Designing a nanobody against a nuclear transport factor 2 family protein

Target, a nuclear transport factor 2 family protein from Streptomycetaceae: MKTWTEQPAEADVEDTVRRYFEHLRARRIPEAEQLVDHTYTSVRHVLESLWSGSVEADGIVDGEESPFTAGEWERDFSWLDELALADFSWGHTGSHVYVTITYHERVIEVALSFWIKPTDAGWHLSGPATLW

Starting nanobody, numbered sequentially rather than by an antibody scheme: QVQLQESGGGLVQAGGSLRLSCKASGIDVYYYEMTWYRQAPGKERELVALIAGDGYTETVDSVKGRFTISRDNVQNTVYLEMNNLKPEDTAVYYCNAYRPIRGLDYWGQGTQVTVSS

All structures and binding outcomes here are computed predictions, and none has been measured in an experiment.

1. What does G55N+Y98R do to the starting nanobody, the first baseline? The calculation disfavors it. In CDR3, Arg98 keeps the tyrosine's hydrogen bond to target Ser89 and its packing on target Tyr98, and adds a bond to the target's Trp90 backbone. Position 55 in CDR2 makes no lasting contact either way. The cost may lie elsewhere: binder Asp54 loosens its hold on target Thr130, and binder Pro100 leaves target Ala111.

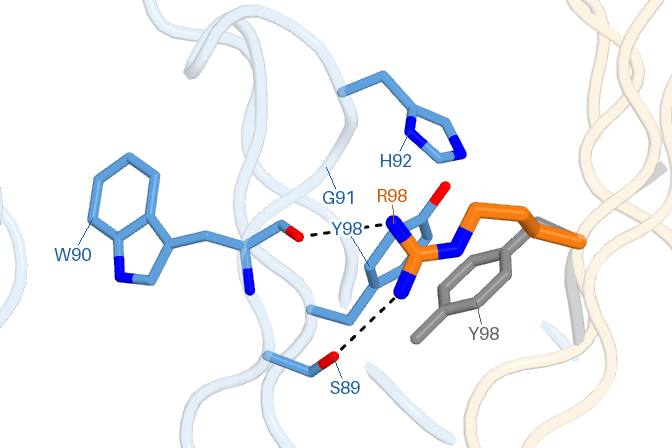
Y98R beside target Ser89, Trp90 and Tyr98, with the old side chain gray, the new one orange and target residues blue. Only one of the repeated predictions is pictured each time, with dashes for its possible hydrogen bonds; the text goes by what most predictions agree on, which may be fewer bonds.

2. How does A52V+R99E fare? It is strongly disfavored. Val52 in CDR2 rests against target Ala129 and Leu131, which alanine only grazes, but Glu99 in CDR3 loses the arginine's hydrogen bond to the target's Trp132 backbone. Binder Ile101 also leaves that tryptophan, and binder Asp54 loses some contact with target Thr130. These losses plausibly outweigh the added packing.

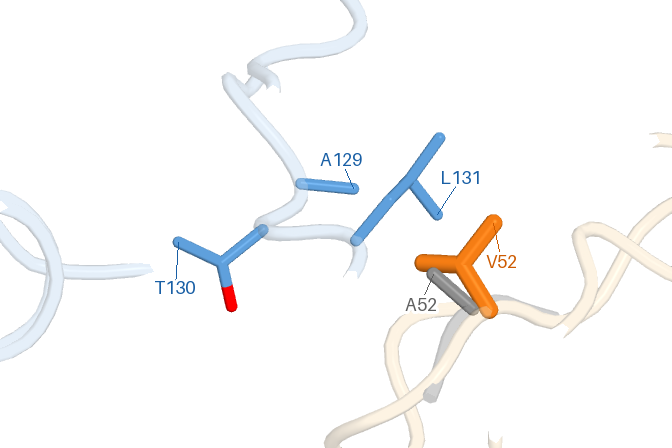
A52V with target Ala129, Thr130 and Leu131.

3. What comes of the CDR3 pair Y98L+I101H? The calculation favors it, and it becomes the baseline. Leu98 gives up the hydrogen bond to target Ser89 but still lies against target Tyr98. His101 keeps the isoleucine's contacts with target Val110 and Ala111, trades Trp132 for Thr100 and Leu131, and hydrogen-bonds to the Glu109 backbone. A ring that both packs and bonds may suit this site, though neither edit is tested alone.

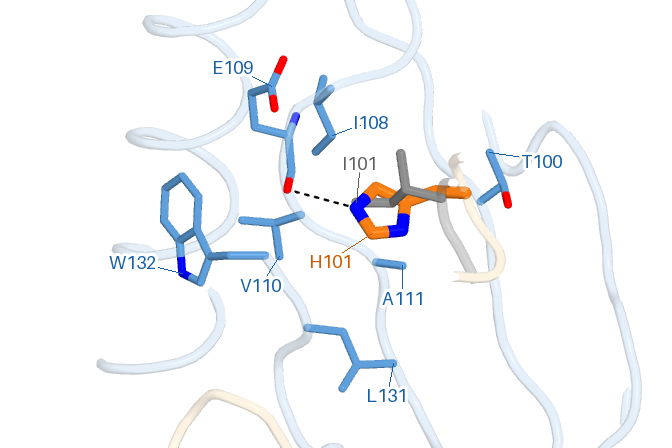
I101H among target Thr100, Glu109, Val110, Ala111 and Leu131.

4. Where does E33V+G53Y lead? It is heavily disfavored by the calculation, which finds no reliable binding arrangement. In the baseline, Glu33 of CDR1 hydrogen-bonds to target Tyr98 and Ser113, something valine's side chain cannot do. Gly53 of CDR2 skims target Thr130 and Leu131, where a tyrosine may not fit. Either edit could be responsible.

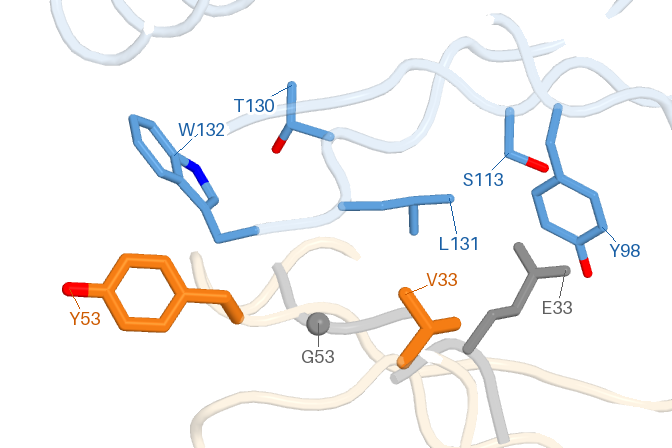
E33V+G53Y near target Tyr98, Ser113, Thr130 and Leu131.

5. What about P100M+D105A, both in CDR3? This design is disfavored by a wide margin. Met100 stays on target Tyr98 but exchanges the proline's contact with Leu131 for one with Ser89, while Ala105 loses the aspartate's hydrogen bond to target His92. Removing proline may also relax the loop. Gains elsewhere, including a salt bridge from binder Glu58 to target Lys117, do not compensate.

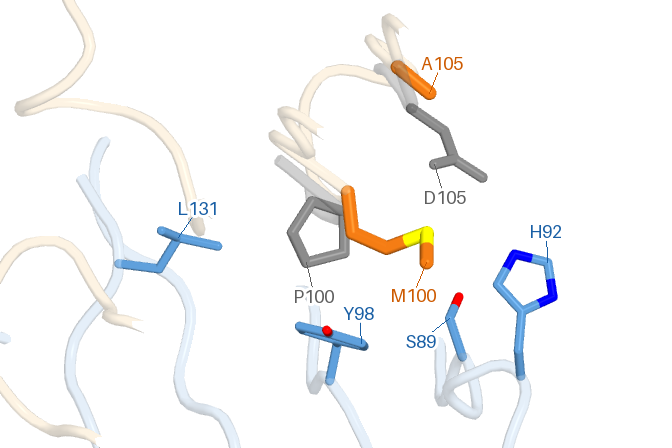
P100M+D105A with target Ser89, His92, Tyr98 and Leu131.

6. How does the calculation treat L50F? It favors the edit, which is carried into the baseline. At the start of CDR2, leucine packs only against target His96, whereas Phe50 reaches Trp115 as well. The broader aromatic side chain probably fills the space beside these target rings better, even though binder Tyr56 loses touch with target Thr41.

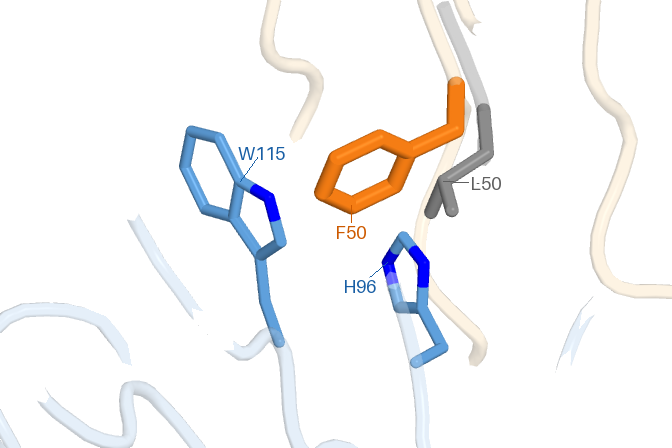
L50F beside target His96 and Trp115.

7. What happens with Y56D+P100R? The pair is strongly disfavored, and the nanobody cannot be placed on the target with confidence. In the baseline, Tyr56 of CDR2 lies against target Tyr40, and Pro100 of CDR3 against target Tyr98 and Leu131. Both edits put a charge where a ring was packing, a likely poor match for these surfaces.

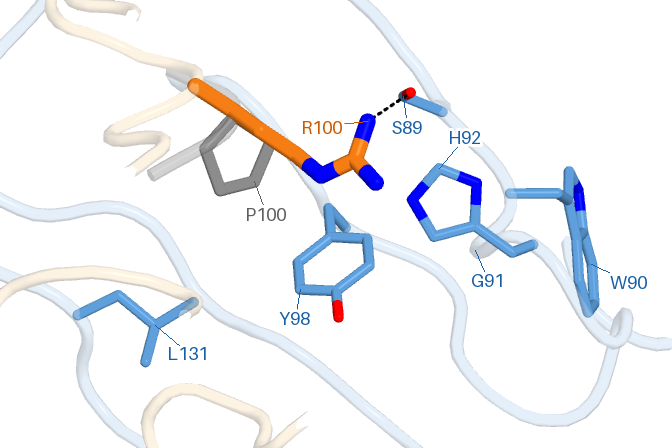
P100R near target Ser89, Tyr98 and Leu131.

8. What is the effect of Y32F+F50L? The calculation disfavors it. Position 32 in CDR1 only brushes target Leu131, with or without its hydroxyl. Leu50 keeps target His96 but no longer reaches Trp115. Since this undoes the single edit favored in design 6, position 50 is the likelier cause.

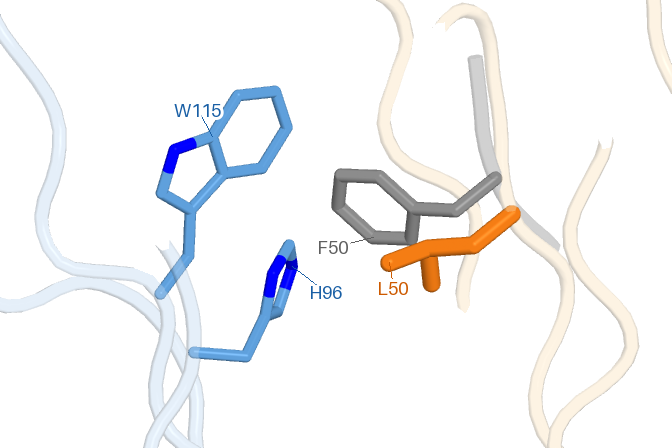
F50L with target His96 and Trp115.

9. How does D54N+N96I compare with the baseline? It is sharply disfavored. Asp54 in CDR2 packs against target Ala129 and hydrogen-bonds to the side chain and backbone of Thr130, whereas Asn54 merely grazes target His45 and Thr130. At the base of CDR3, Ile96 loses the asparagine's faint contact with target His92, and binder Asp105 loses its bond to that histidine. Two regions change together, so the cause is uncertain.

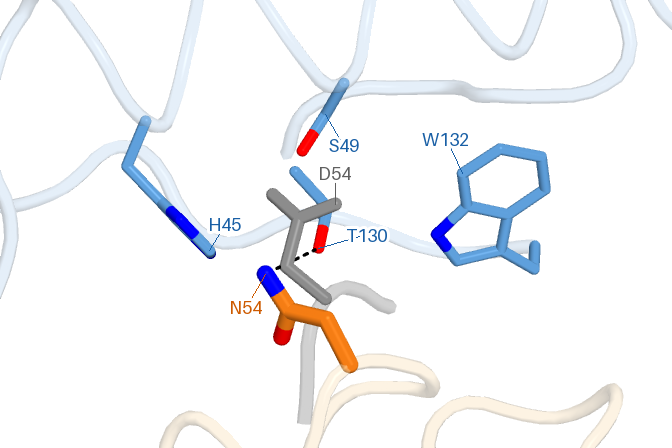
D54N near target His45 and Thr130, with the old binder laid onto the new pose.

10. What does F50L+P100M yield? The calculation disfavors it heavily. Leu50 now has no stable contact, where phenylalanine meets target His96 and Trp115. Met100 again touches target Ser89 in place of Leu131. The drop is larger than in design 8, which also has F50L, suggesting that losing the proline adds a cost of its own.

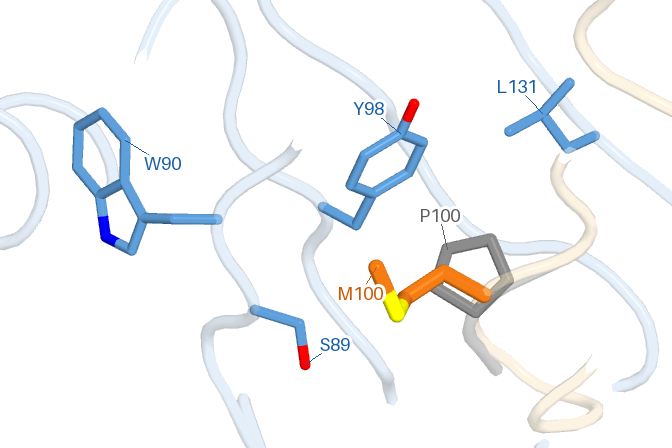
P100M with target Ser89, Tyr98 and Leu131.

11. What does Y56N do alone? It is disfavored by the calculation. Asn56 in CDR2 still touches target Tyr40, so the contacts do not explain the result. One possibility is that a small amide covers the target's ring less well than tyrosine does.

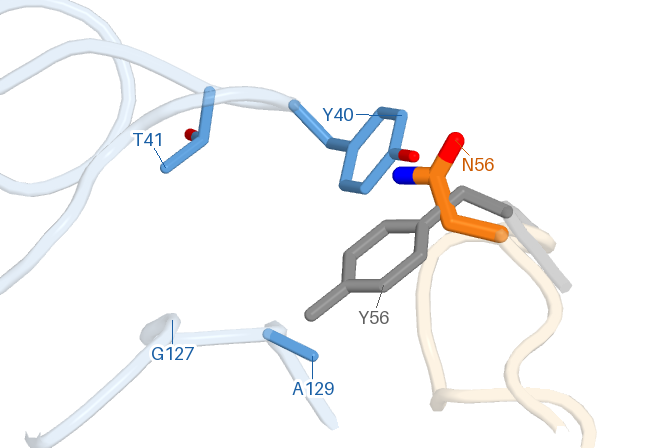
Y56N beside target Tyr40, Thr41, Gly127 and Ala129.

12. How is G53L+H101V judged? It is strongly disfavored, and no trustworthy complex emerges. In the baseline, Gly53 sits lightly against the target from Ala129 to Leu131, leaving perhaps too little room for leucine. His101 packs on target Thr100, Ala111, Leu131 and Trp132 and bonds to the Glu109 and Leu131 backbone; valine is smaller and has no polar side-chain atoms. Both edits may contribute.

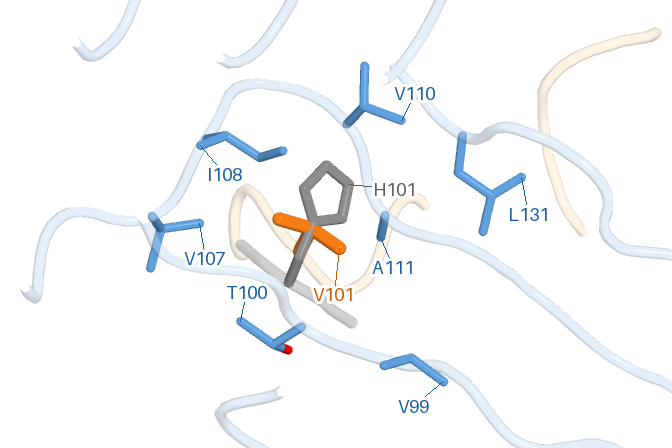
H101V among target Thr100, Val110, Ala111 and Leu131.

13. What follows from Y31T+Y32N in CDR1? The calculation disfavors the pair. Thr31 forms a backbone hydrogen bond with target Trp132, which Tyr31 only skims. However, Asn32 loses the tyrosine's light touch on target Leu131, and binder Pro100 comes off that leucine too. The tyrosines may help support the neighboring CDR3.

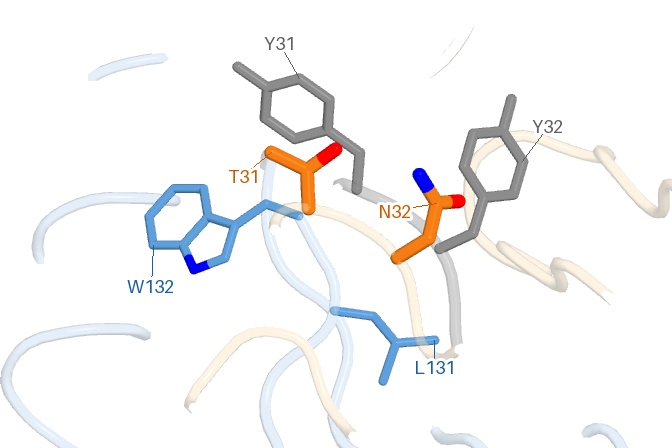
Y31T+Y32N with target Leu131 and Trp132.

14. Where does Y32S+D54G stand? It is disfavored relative to the baseline. Ser32 brushes target Leu131 as the tyrosine does, while Gly54 gives up the aspartate's contacts with target Ala129 and Thr130. New backbone bonds, from binder Tyr31 to target Trp132 and from binder Gly53 to target Thr130, do not rescue the design. Extra loop flexibility is a possible cost, but the edits cannot be separated.

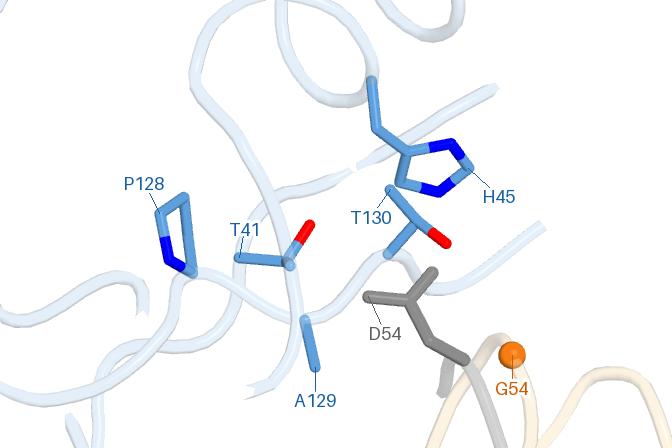
D54G near target His45, Ala129 and Thr130.

15. What does the calculation make of E58D+T59R in CDR2? It rates the design about level with the baseline, so the edits are not kept. Asp58 stays against target Trp115 and swaps the glutamate's hydrogen bond to target Tyr40 for a salt bridge with Lys117. Position 59 only grazes target Trp115 in either form. One polar contact seems to stand in for the other.

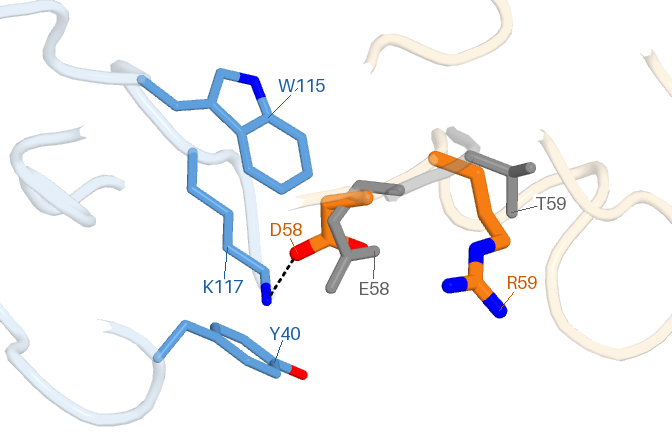
E58D+T59R with target Tyr40, Trp115 and Lys117.

16. What results from H101Y? The calculation disfavors it. Tyr101 lies against target Val107 and Glu109, abandoning the histidine's packing on Thr100, Ala111, Leu131 and Trp132 and its bonds to the target backbone. The larger ring apparently cannot occupy the same site, and this single edit supports a role for histidine there.

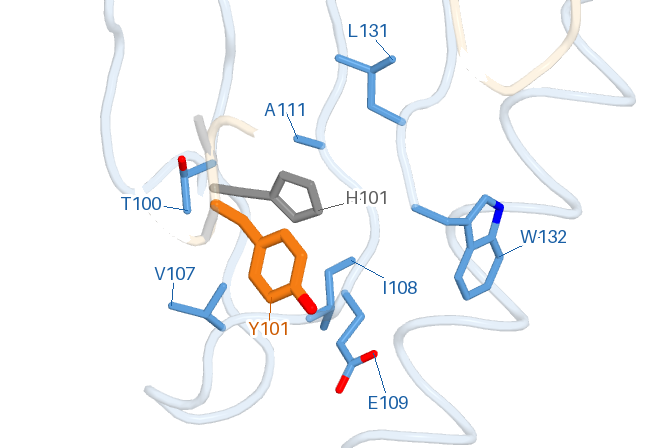
H101Y among target Thr100, Val107, Glu109, Ala111 and Leu131.

17. How does G53N+L98I turn out? It is disfavored by a large margin. Asn53 presses on target Leu131, which glycine only skims, and binder Asp54 loses target Ala129. Ile98 packs against target Tyr98 just as leucine does. Every replacement of Gly53 so far comes with a large drop, hinting that this turn needs glycine's small size or backbone freedom, although each has a partner edit.

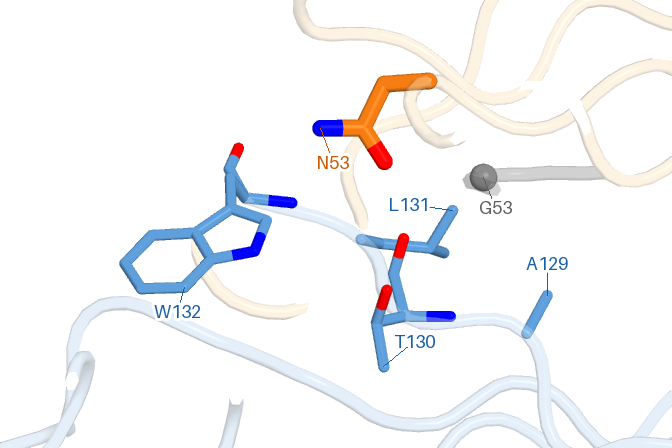
G53N beside target Ala129, Thr130 and Leu131.

18. What does D54E+T57L do in CDR2? The calculation favors it, and both edits join the baseline. Glu54 gives up the aspartate's contacts with target Ala129 and Thr130 and only grazes His45. Leu57 brushes target Tyr40, where threonine has no lasting contact. Meanwhile binder Tyr56 gains a bond to the target's Ser126 backbone and packs against Gly127, which may explain the gain. Asp54's bonds are evidently dispensable here, so their loss alone is a doubtful explanation for designs 9 and 14.

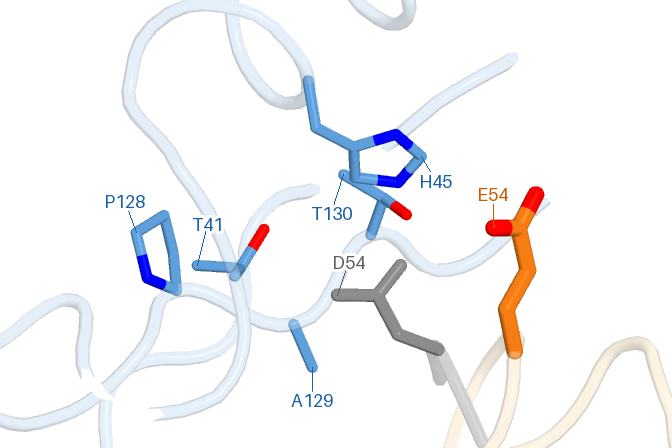
D54E near target His45, Ala129 and Thr130.

Design 18 is the best overall, carrying L50F+D54E+T57L+Y98L+I101H. The calculation strongly favors it over the starting nanobody and models its interface with confidence.

Final nanobody: QVQLQESGGGLVQAGGSLRLSCKASGIDVYYYEMTWYRQAPGKERELVAFIAGEGYLETVDSVKGRFTISRDNVQNTVYLEMNNLKPEDTAVYYCNALRPHRGLDYWGQGTQVTVSS

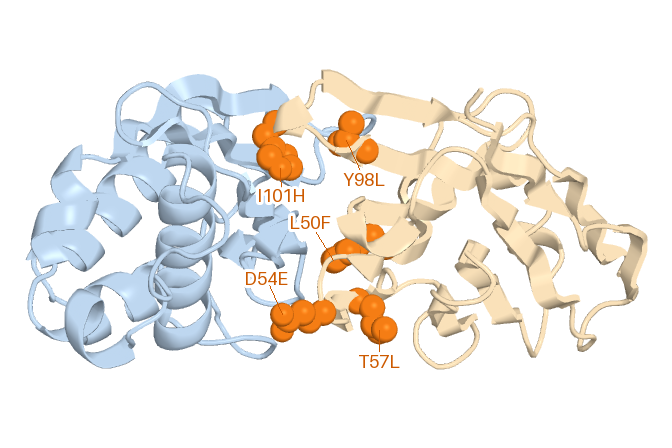
The final complex, with the target pale blue, the binder pale orange and side chains that differ from the start as orange spheres.

What does this target want from a binder? The predictions favor rings against its aromatic and nonpolar surfaces: binder Phe50 on target His96 and Trp115, Tyr56 on target Tyr40, and Pro100 on target Tyr98 and Leu131. At binder position 101 they favor histidine, which packs among target Thr100, Ala111 and Leu131 while bonding to the backbone. Single edits support the choices at 50, 56 and 101; the proline's role is inferred from pairs. Leucine suffices at binder position 98, and framework Tyr37 and Trp107 cover target His92.

Polar contacts surround this packing in the final model: binder Glu33 with target Tyr98 and Ser113, binder Arg99 with the Trp132 backbone, binder Arg102 with Glu109, and binder Asp105 with His92. Either acid appears acceptable at binder position 58, and both favored residues at 54 are acidic, though the contacts do not show why.

The predictions argue against replacing binder Gly53 or Pro100, shrinking the side chains at 50 or 56, putting tyrosine at 101, and, less certainly, removing the polar groups at 33, 99 or 105. They also warn against valuing a new hydrogen bond in isolation, since several disfavored designs gain one while losing packing nearby.